Nanobody substitutions against a Dethiosulfovibrio dinitrogenase iron-molybdenum cofactor biosynthesis protein

The target's N-terminal methionine lies in a strand, at a site that also includes a helix end and glycine-containing loops. All structures and binding effects described here are computed, not measured.

Target sequence: MKIAFPVENGLICPHFGHAPEFVFVEIKDGVQGKRETETPPKHEPGVLPRWLKENGTDVLVSGGLGSRASEILVSQGIQVITGVTGPIDQAIAKLIDGELKGTGSLCSHDHGDCDH

Starting nanobody: QVQLQESGGGLVQAGGSLRLSCAASGRTSSFNSMGWFRQAPGKEREFVAAIRLLKGSTKYVDSVKGRFTISRDNSKNTVYLEMNSLKPEDTAVYYCGAALLGSGGEYDPDDIAYWGQGTQVTVSS

In silico complex, binder last:
Amino acid sequence: MKIAFPVENGLICPHFGHAPEFVFVEIKDGVQGKRETETPPKHEPGVLPRWLKENGTDVLVSGGLGSRASEILVSQGIQVITGVTGPIDQAIAKLIDGELKGTGSLCSHDHGDCDH
Amino acid sequence: QVQLQESGGGLVQAGGSLRLSCAASGRTSSFNSMGWFRQAPGKEREFVAAIRLLKGSTKYVDSVKGRFTISRDNSKNTVYLEMNSLKPEDTAVYYCGAALLGSGGEYDPDDIAYWGQGTQVTVSS
């Protein structure tokens, strides 16, 4: 299983489309494996979801996400967990333990990711 | 898409054993846990057992500890409930349930994203 996090300074970004980096973490048999940091492509409609799919992403964990981006990701078989904040290491540990709780927050607008 | 199919229910005498199976089809990589709930006539659906699919940790309701064992196959698409030392109080419809990653729970029926159709377990004296 491969998990993607939009990240700034080790913290989960509140806005998926504005993150300077993405961290990809592999989980195998309940153990954290390979961890890679990548610079995302230019933010345009549909580009980030496709890029996440091409990277073999199974799950996206983000602070916030637009409803349209969420629909695209789900249509690609990527699970979306939103309303998660704080250090990515805490989120990874909670996810492995089965304790990670997302609020399911989406932006109120239909224009992809939340502005700002 | 996601479907859960239970099997292995039936009629058994008190002190007997049954093994329930729940096979998941479709996209199961999004599951946090799979587990079993049961509902007796006139009662609310109650948690029985669950297994967290990433770590393999298990949880049981107190009334079945030491008698029931939940397990999974290597694919994590099928879970089993081995029920030993069955009592008449175990008589219920047993439902397989799956909770998604990020739900944070597997004990509350309201946190279950997918349900099977149920299988009847009847324990006679």
């Amino acid at each position: 299983m491969k998990i993607a996090f939009p990240v700034e300074n080790g913290l989960i970004c509140p806005h998926f489309g504005h993150a300077p980096e993405f961290v990809f973490v592999e989980i195998k048999d309940g153990v954290q494996g390979k961890r890679e940091t990548e610079t995302p492509p230019k933010h345009e409609p549909g580009v980030l979801p496709r890029w996440l799919k091409e990277n073999g992403t199974d799950v996206l964990v983000s602070g916030g996400l637009g409803s349209r981006a969420s629909e695209i990701l789900v249509s690609q078989g990527i699970q979306v967990i939103t309303g998660v904040t704080g250090p990515i290491d805490q989120a990874i540990a909670k996810l492995i333990d089965g304790e990670l709780k997302g609020t399911g927050s989406l932006c109120s607008h239909d224009h992809g990711d939340c502005d700002h | 898409q996601v479907q859960l199919q239970e099997s292995g229910g039936g009629l058994v005498q008190a002190g007997g054993s049954l093994r329930l199976s729940c096979a998941a089809s479709g996209r199961t990589s999004s599951f946090n846990s799979m587990g079993w709930f049961r509902q007796a006539p006139g009662k609310e659906r109650e948690f029985v057992a669950a297994i967290r699919l990433l770590k393999g940790s298990t949880k049981y309701v107190d009334s079945v500890k030491g008698r029931f064992t939940i397990s999974r196959d290597n694919s994590k698409n099928t879970v089993y409930l081995e029920m030993n030392s069955l009592k008449p109080e175990d008589t219920a419809v047993y439902y397989c349930g799956a909770a998604l990653l990020g739900s944070g729970g597997e004990y509350d029926p309201d946190d279950i994203a997918y349900w099977g159709q149920g299988t009847q377990v009847t324990v006679s004296s």

Numbering is sequential along each chain, rather than by an antibody scheme. Substitutions are always in the binder, and each design is built from and compared with the reference, the best design so far.

Design 1. S30F, R52I and D108E together are predicted to stabilize the complex. In CDR1, F30 reaches target G77 as well as Q79. In CDR2, I52 stays against target G98 but gives up arginine's salt bridge to E99 and hydrogen bond to the D97 backbone. Binder K55 and L101 gain contact with target I96 and L95, respectively, while E108 makes no steady contact. Added nonpolar packing may outweigh the lost polar bonds. All three substitutions enter the reference.

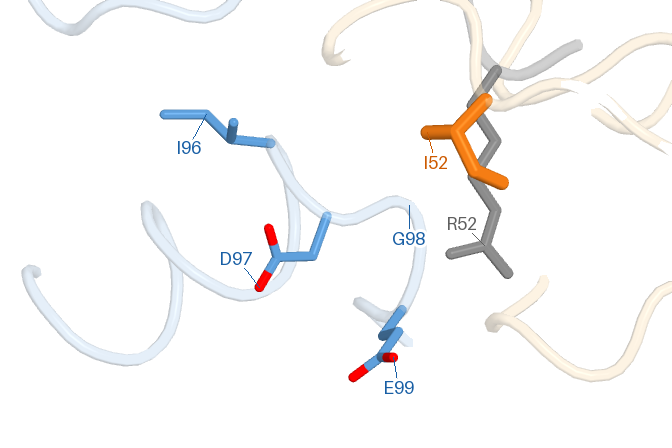
R52I beside target D97, G98 and E99, with the old side chain gray, the new one orange and target residues blue. Each close-up shows one of several predicted models, with close polar atoms joined by dashes; some don't hold up in repeat predictions, and the text doesn't count them.

Design 2. F30Q, L54F and G102M give a poorer predicted binder. In CDR2, L54 rests against target M1, L95 and I96; F54 spreads further but loses the backbone hydrogen bond to target G30. Q30 trades contact with target Q79 for D58, and M102 loses its backbone pairing with target G102. The pose shifts and binder N32 leaves target G98, suggesting that the added bulk fits poorly.

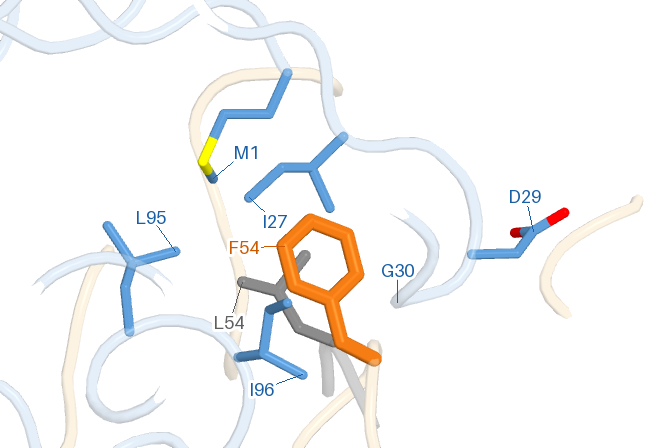
L54F among target M1, I27, L95 and I96.

Design 3. F30L, L54E and G104N are strongly disfavored by the calculation. E54 hydrogen-bonds to the backbone of target D29 and G30 but abandons L95 and I96. L30 loses target G77, and N104 bonds to target K101 instead of L100. A carboxylate in a largely nonpolar patch is a plausible liability.

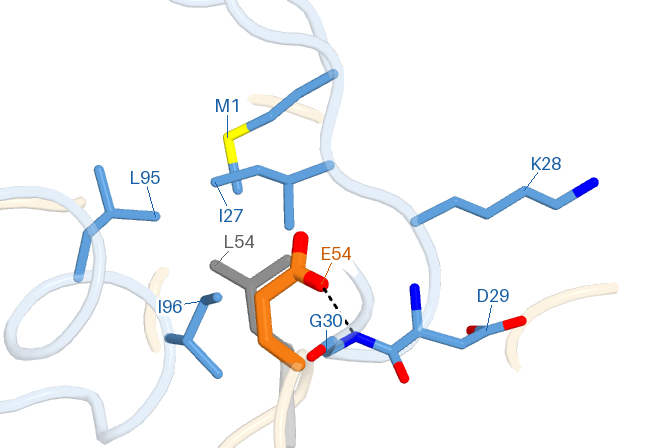
L54E near target M1, D29, G30, L95 and I96.

Design 4. K59S leaves predicted binding essentially unchanged. Neither side chain at this CDR2 position touches the target steadily, so the charge appears dispensable. The reference keeps K59.

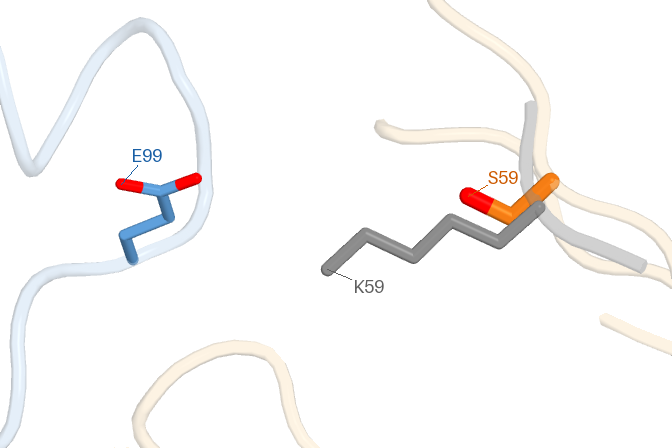
K59S with target E99.

Design 5. With N32Y, L54W and G105E, the nanobody is predicted to bind much worse. No reliable pose emerges. In the reference, N32 of CDR1 hydrogen-bonds to the target G98 backbone, and binder G105 grazes target G98 and E99. Large rings at 32 and 54 may not fit, and E105 could repel target E99.

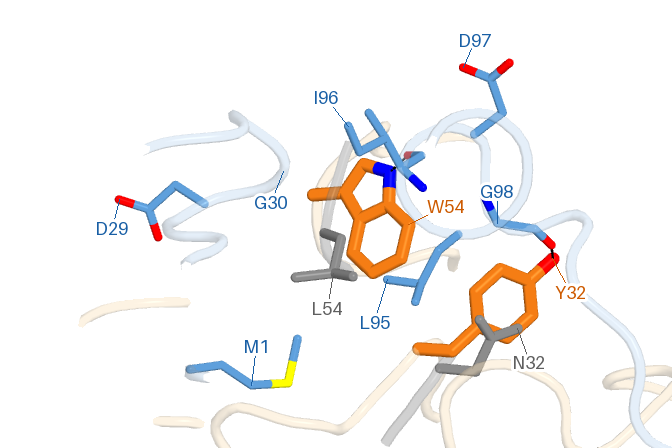
L54W and N32Y beside target M1, L95, I96 and G98.

Design 6. F30A, L101I, G105K and E106Y are predicted to destabilize the complex. In CDR3, I101 keeps leucine's contacts with target M1, Q79 and L95 and adds I81, while K105 and Y106 only brush the surface. A30 loses target G77. Removing the ring may cost more than the other changes supply, although no substitution is isolated.

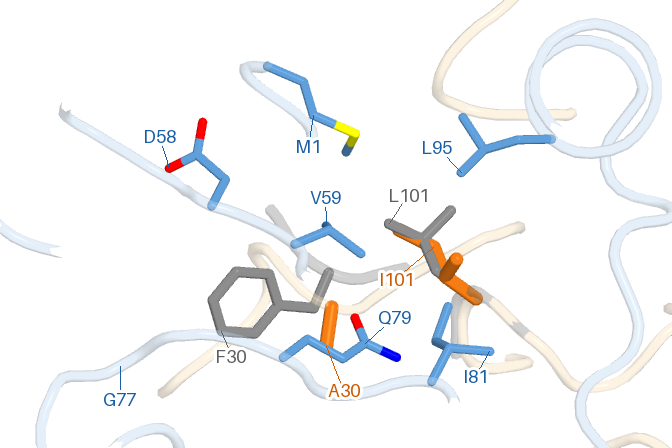
L101I and F30A near target M1, G77, Q79, I81 and L95.

Design 7. I52L, L54H, L101Y and G104I yield a far poorer predicted binder. The model cannot place it with confidence. Both leucines that meet target M1 and L95 become larger, more polar rings, and a branched side chain replaces the glycine that pairs with the target L100 backbone. Any of these could disturb the fit.

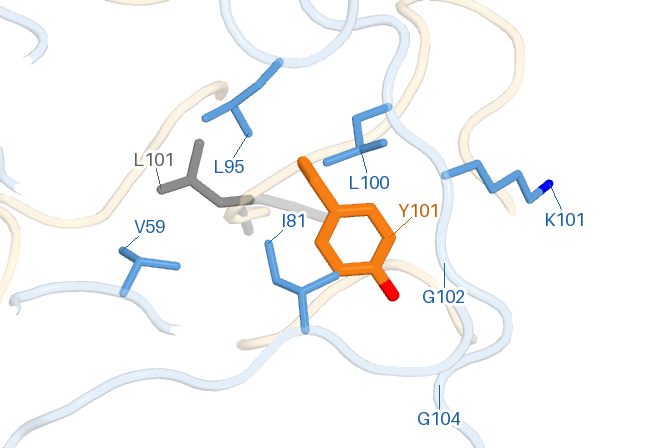
L101Y near target V59, I81 and L95.

Design 8. K55Y alone is predicted to destabilize the complex greatly. No dependable pose remains. In the reference, this CDR2 lysine lies along target I96 and forms a salt bridge with D97 at the helix end. Tyrosine cannot supply that charge, and its rigid ring may also fit badly.

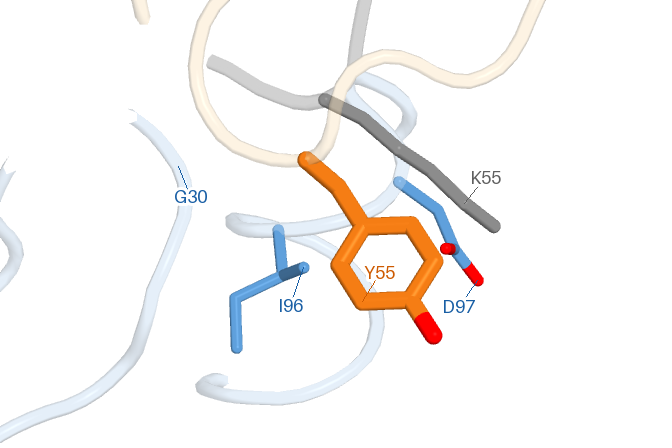
K55Y beside target I96 and D97.

Design 9. For R27K, N32Y and L54I, the calculation predicts much worse binding. The pose is again uncertain. The substitutions alter residues touching target G77, G98 and the M1 patch, respectively. N32Y is shared with design 5, which casts suspicion on the tyrosine, but position 54 changes in both.

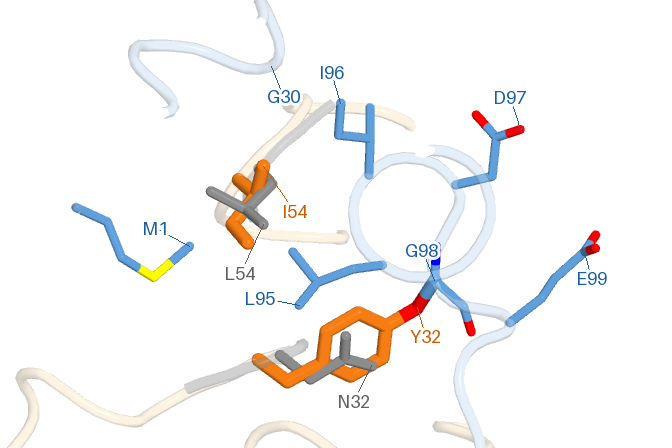
L54I and N32Y near target M1, L95, I96 and G98.

Design 10. L53G is favored by the calculation. The CDR2 leucine makes no steady target contact, whereas glycine lightly approaches target L95 through G98. Neighboring L54 gains contact with target I27 and a backbone hydrogen bond to I96, and binder F30 reaches target D58. Glycine probably lets the loop settle closer to the helix end. This design becomes the reference.

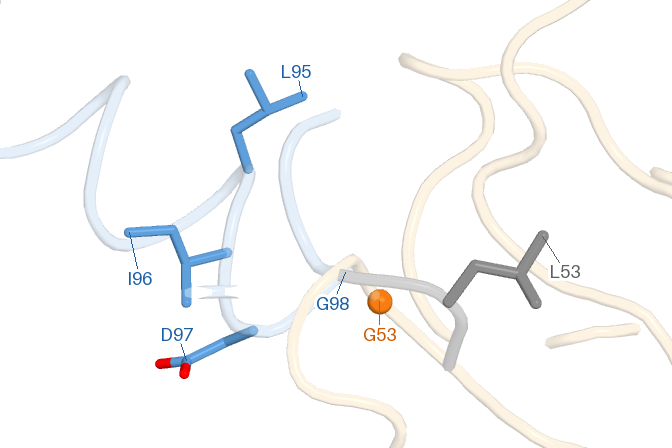
L53G beside target L95, I96, D97 and G98, with the old binder laid onto the new pose.

Design 11. S103R makes no appreciable difference to predicted binding. Both residues at this CDR3 position merely skim target L100 and K101, and a backbone hydrogen bond from binder G105 to target G98 is lost. Arginine appears tolerated but finds no acidic partner. The reference is unchanged.

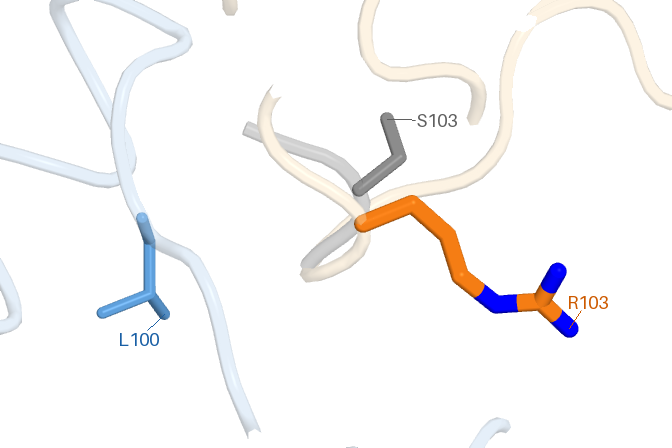
S103R next to target L100.

Design 12. F30L, N32H and L54V are predicted to bind far worse in combination. L30 keeps target Q79 but loses M1 and D58. H32 touches target G98 without asparagine's hydrogen bond. V54 no longer reaches target M1, L95 or I96, and binder L101 also loses L95. The smaller side chains at 30 and 54 probably leave the nonpolar patch underfilled.

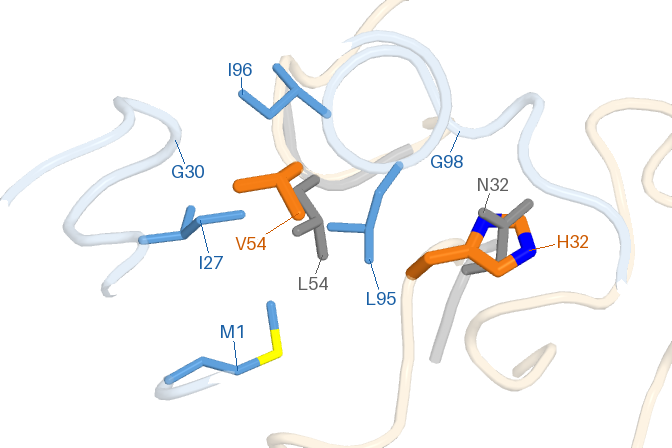
L54V and N32H near target M1, I27, L95, I96 and G98.

Design 13. R27H, F30S, L54Q and L101G are heavily disfavored by the calculation. No convincing pose is found. In the reference, binder F30, L54 and L101 converge on target M1, with L101 also covering V59, I81 and L95, whereas R27 is peripheral. Stripping out this hydrophobic cluster is the likeliest cause.

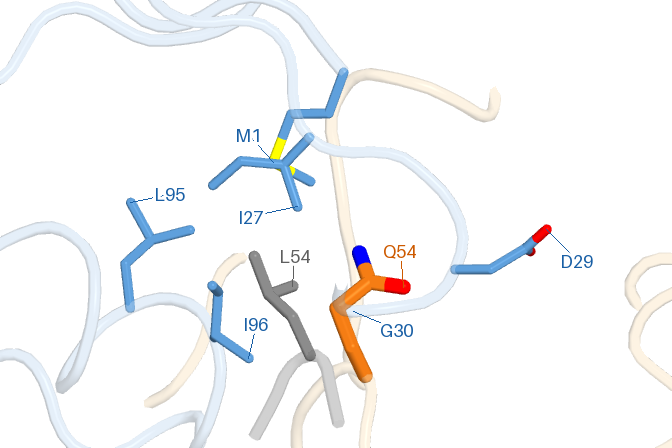
L54Q among target M1, I27, L95 and I96.

Design 14. F30N, L54I and L100M make a poorer predicted binder. I54 preserves leucine's contacts, including the backbone bond to target I96, and M100 in CDR3 stays marginal. N30 keeps target M1 but loses D58 and Q79. The contacts point to position 30, though isoleucine's branching may also carry a cost.

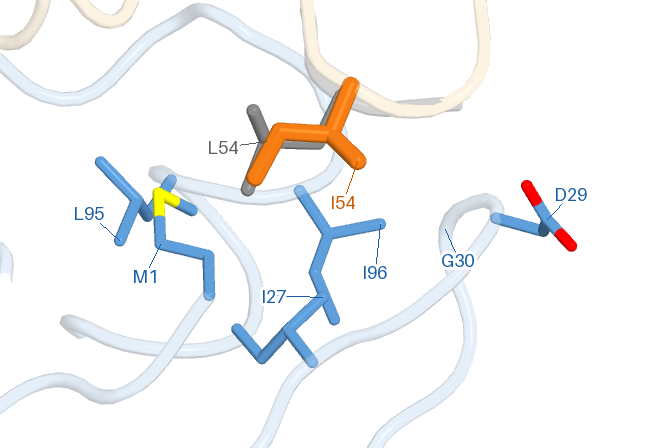
L54I among target M1, I27, L95 and I96.

Design 15. N32G, I52N, A99G and E106G are predicted to destabilize the complex markedly. G32 loses its hold on target G98, while N52 still touches that residue. Binder positions 99 and 106 have no steady contact before or after. New bonds from binder Y107 to target E99 and binder D111 to target K101 do not compensate. The lost asparagine and extra CDR3 flexibility may both contribute.

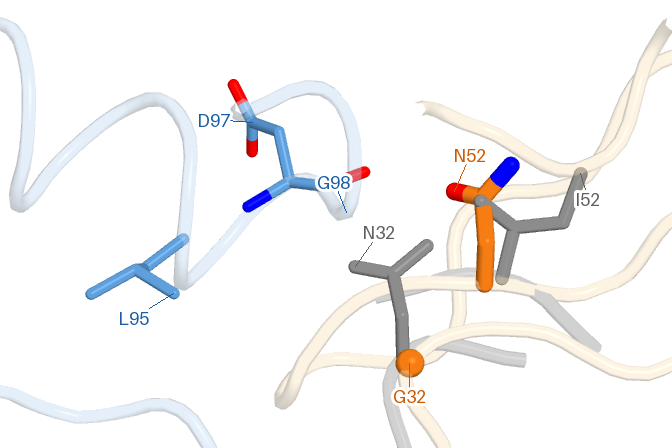
I52N and N32G near target L95, D97 and G98.

Design 16. With S103R, D110S, D111E and A113D in CDR3, the nanobody is predicted to bind better. R103 only grazes target L100, and the other three make no steady contact. Elsewhere, binder L54 gains a backbone hydrogen bond to target L95, and framework K76 forms a salt bridge with target D29. S103R alone is neutral, and contacts at the substituted positions do not explain the gain. All four are retained.

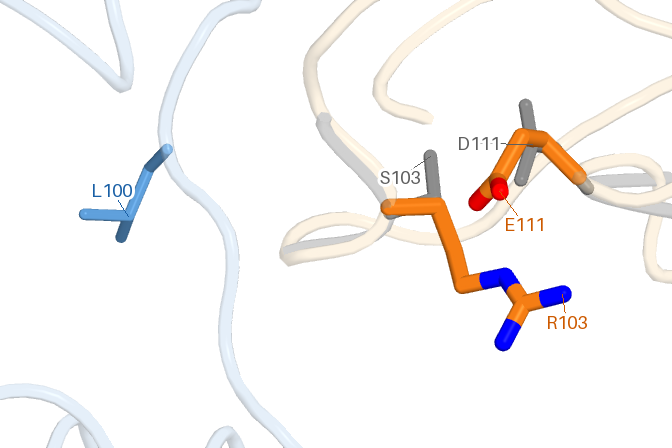
S103R and D111E, with target L100.

Design 16 is the best overall and a far better predicted binder than the starting nanobody, with a confidently modelled interface. It carries S30F, R52I, L53G, S103R, D108E, D110S, D111E and A113D.

Final nanobody: QVQLQESGGGLVQAGGSLRLSCAASGRTSFFNSMGWFRQAPGKEREFVAAIIGLKGSTKYVDSVKGRFTISRDNSKNTVYLEMNSLKPEDTAVYYCGAALLGRGGEYEPSEIDYWGQGTQVTVSS

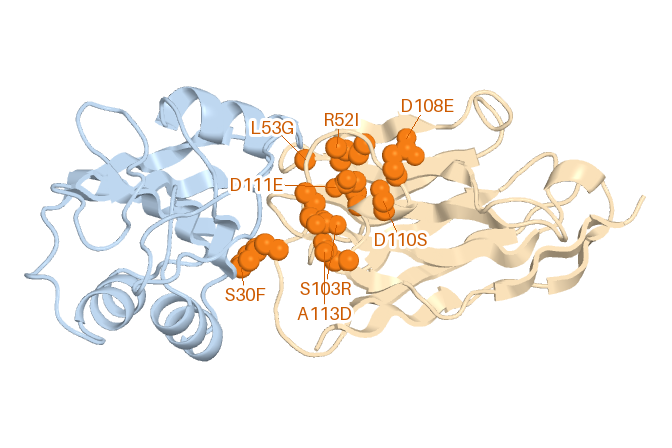
The final complex, with the target pale blue, the binder pale orange and side chains that differ from the start as orange spheres.

The predictions favor a binder that surrounds target M1 with hydrophobic side chains: phenylalanine at 30 toward target V59 and Q79, leucine at 54 toward I27, L95 and I96, and leucine at 101 toward V59, I81 and L95. Every design replacing one of these fares worse, though always with other substitutions present.

At the helix end, the calculation favors binder K55 opposite target D97 and glycine at 53, each supported by a single substitution. It also favors keeping binder N32 against the target G98 backbone, and binder G102 and G104 for backbone pairing with target G102 and L100. Binder positions 59 and 103 tolerate the changes tried. The predictions argue against bulky rings at 32, 54 or 55, charged or polar side chains in the nonpolar patch, and side chains too small to fill it.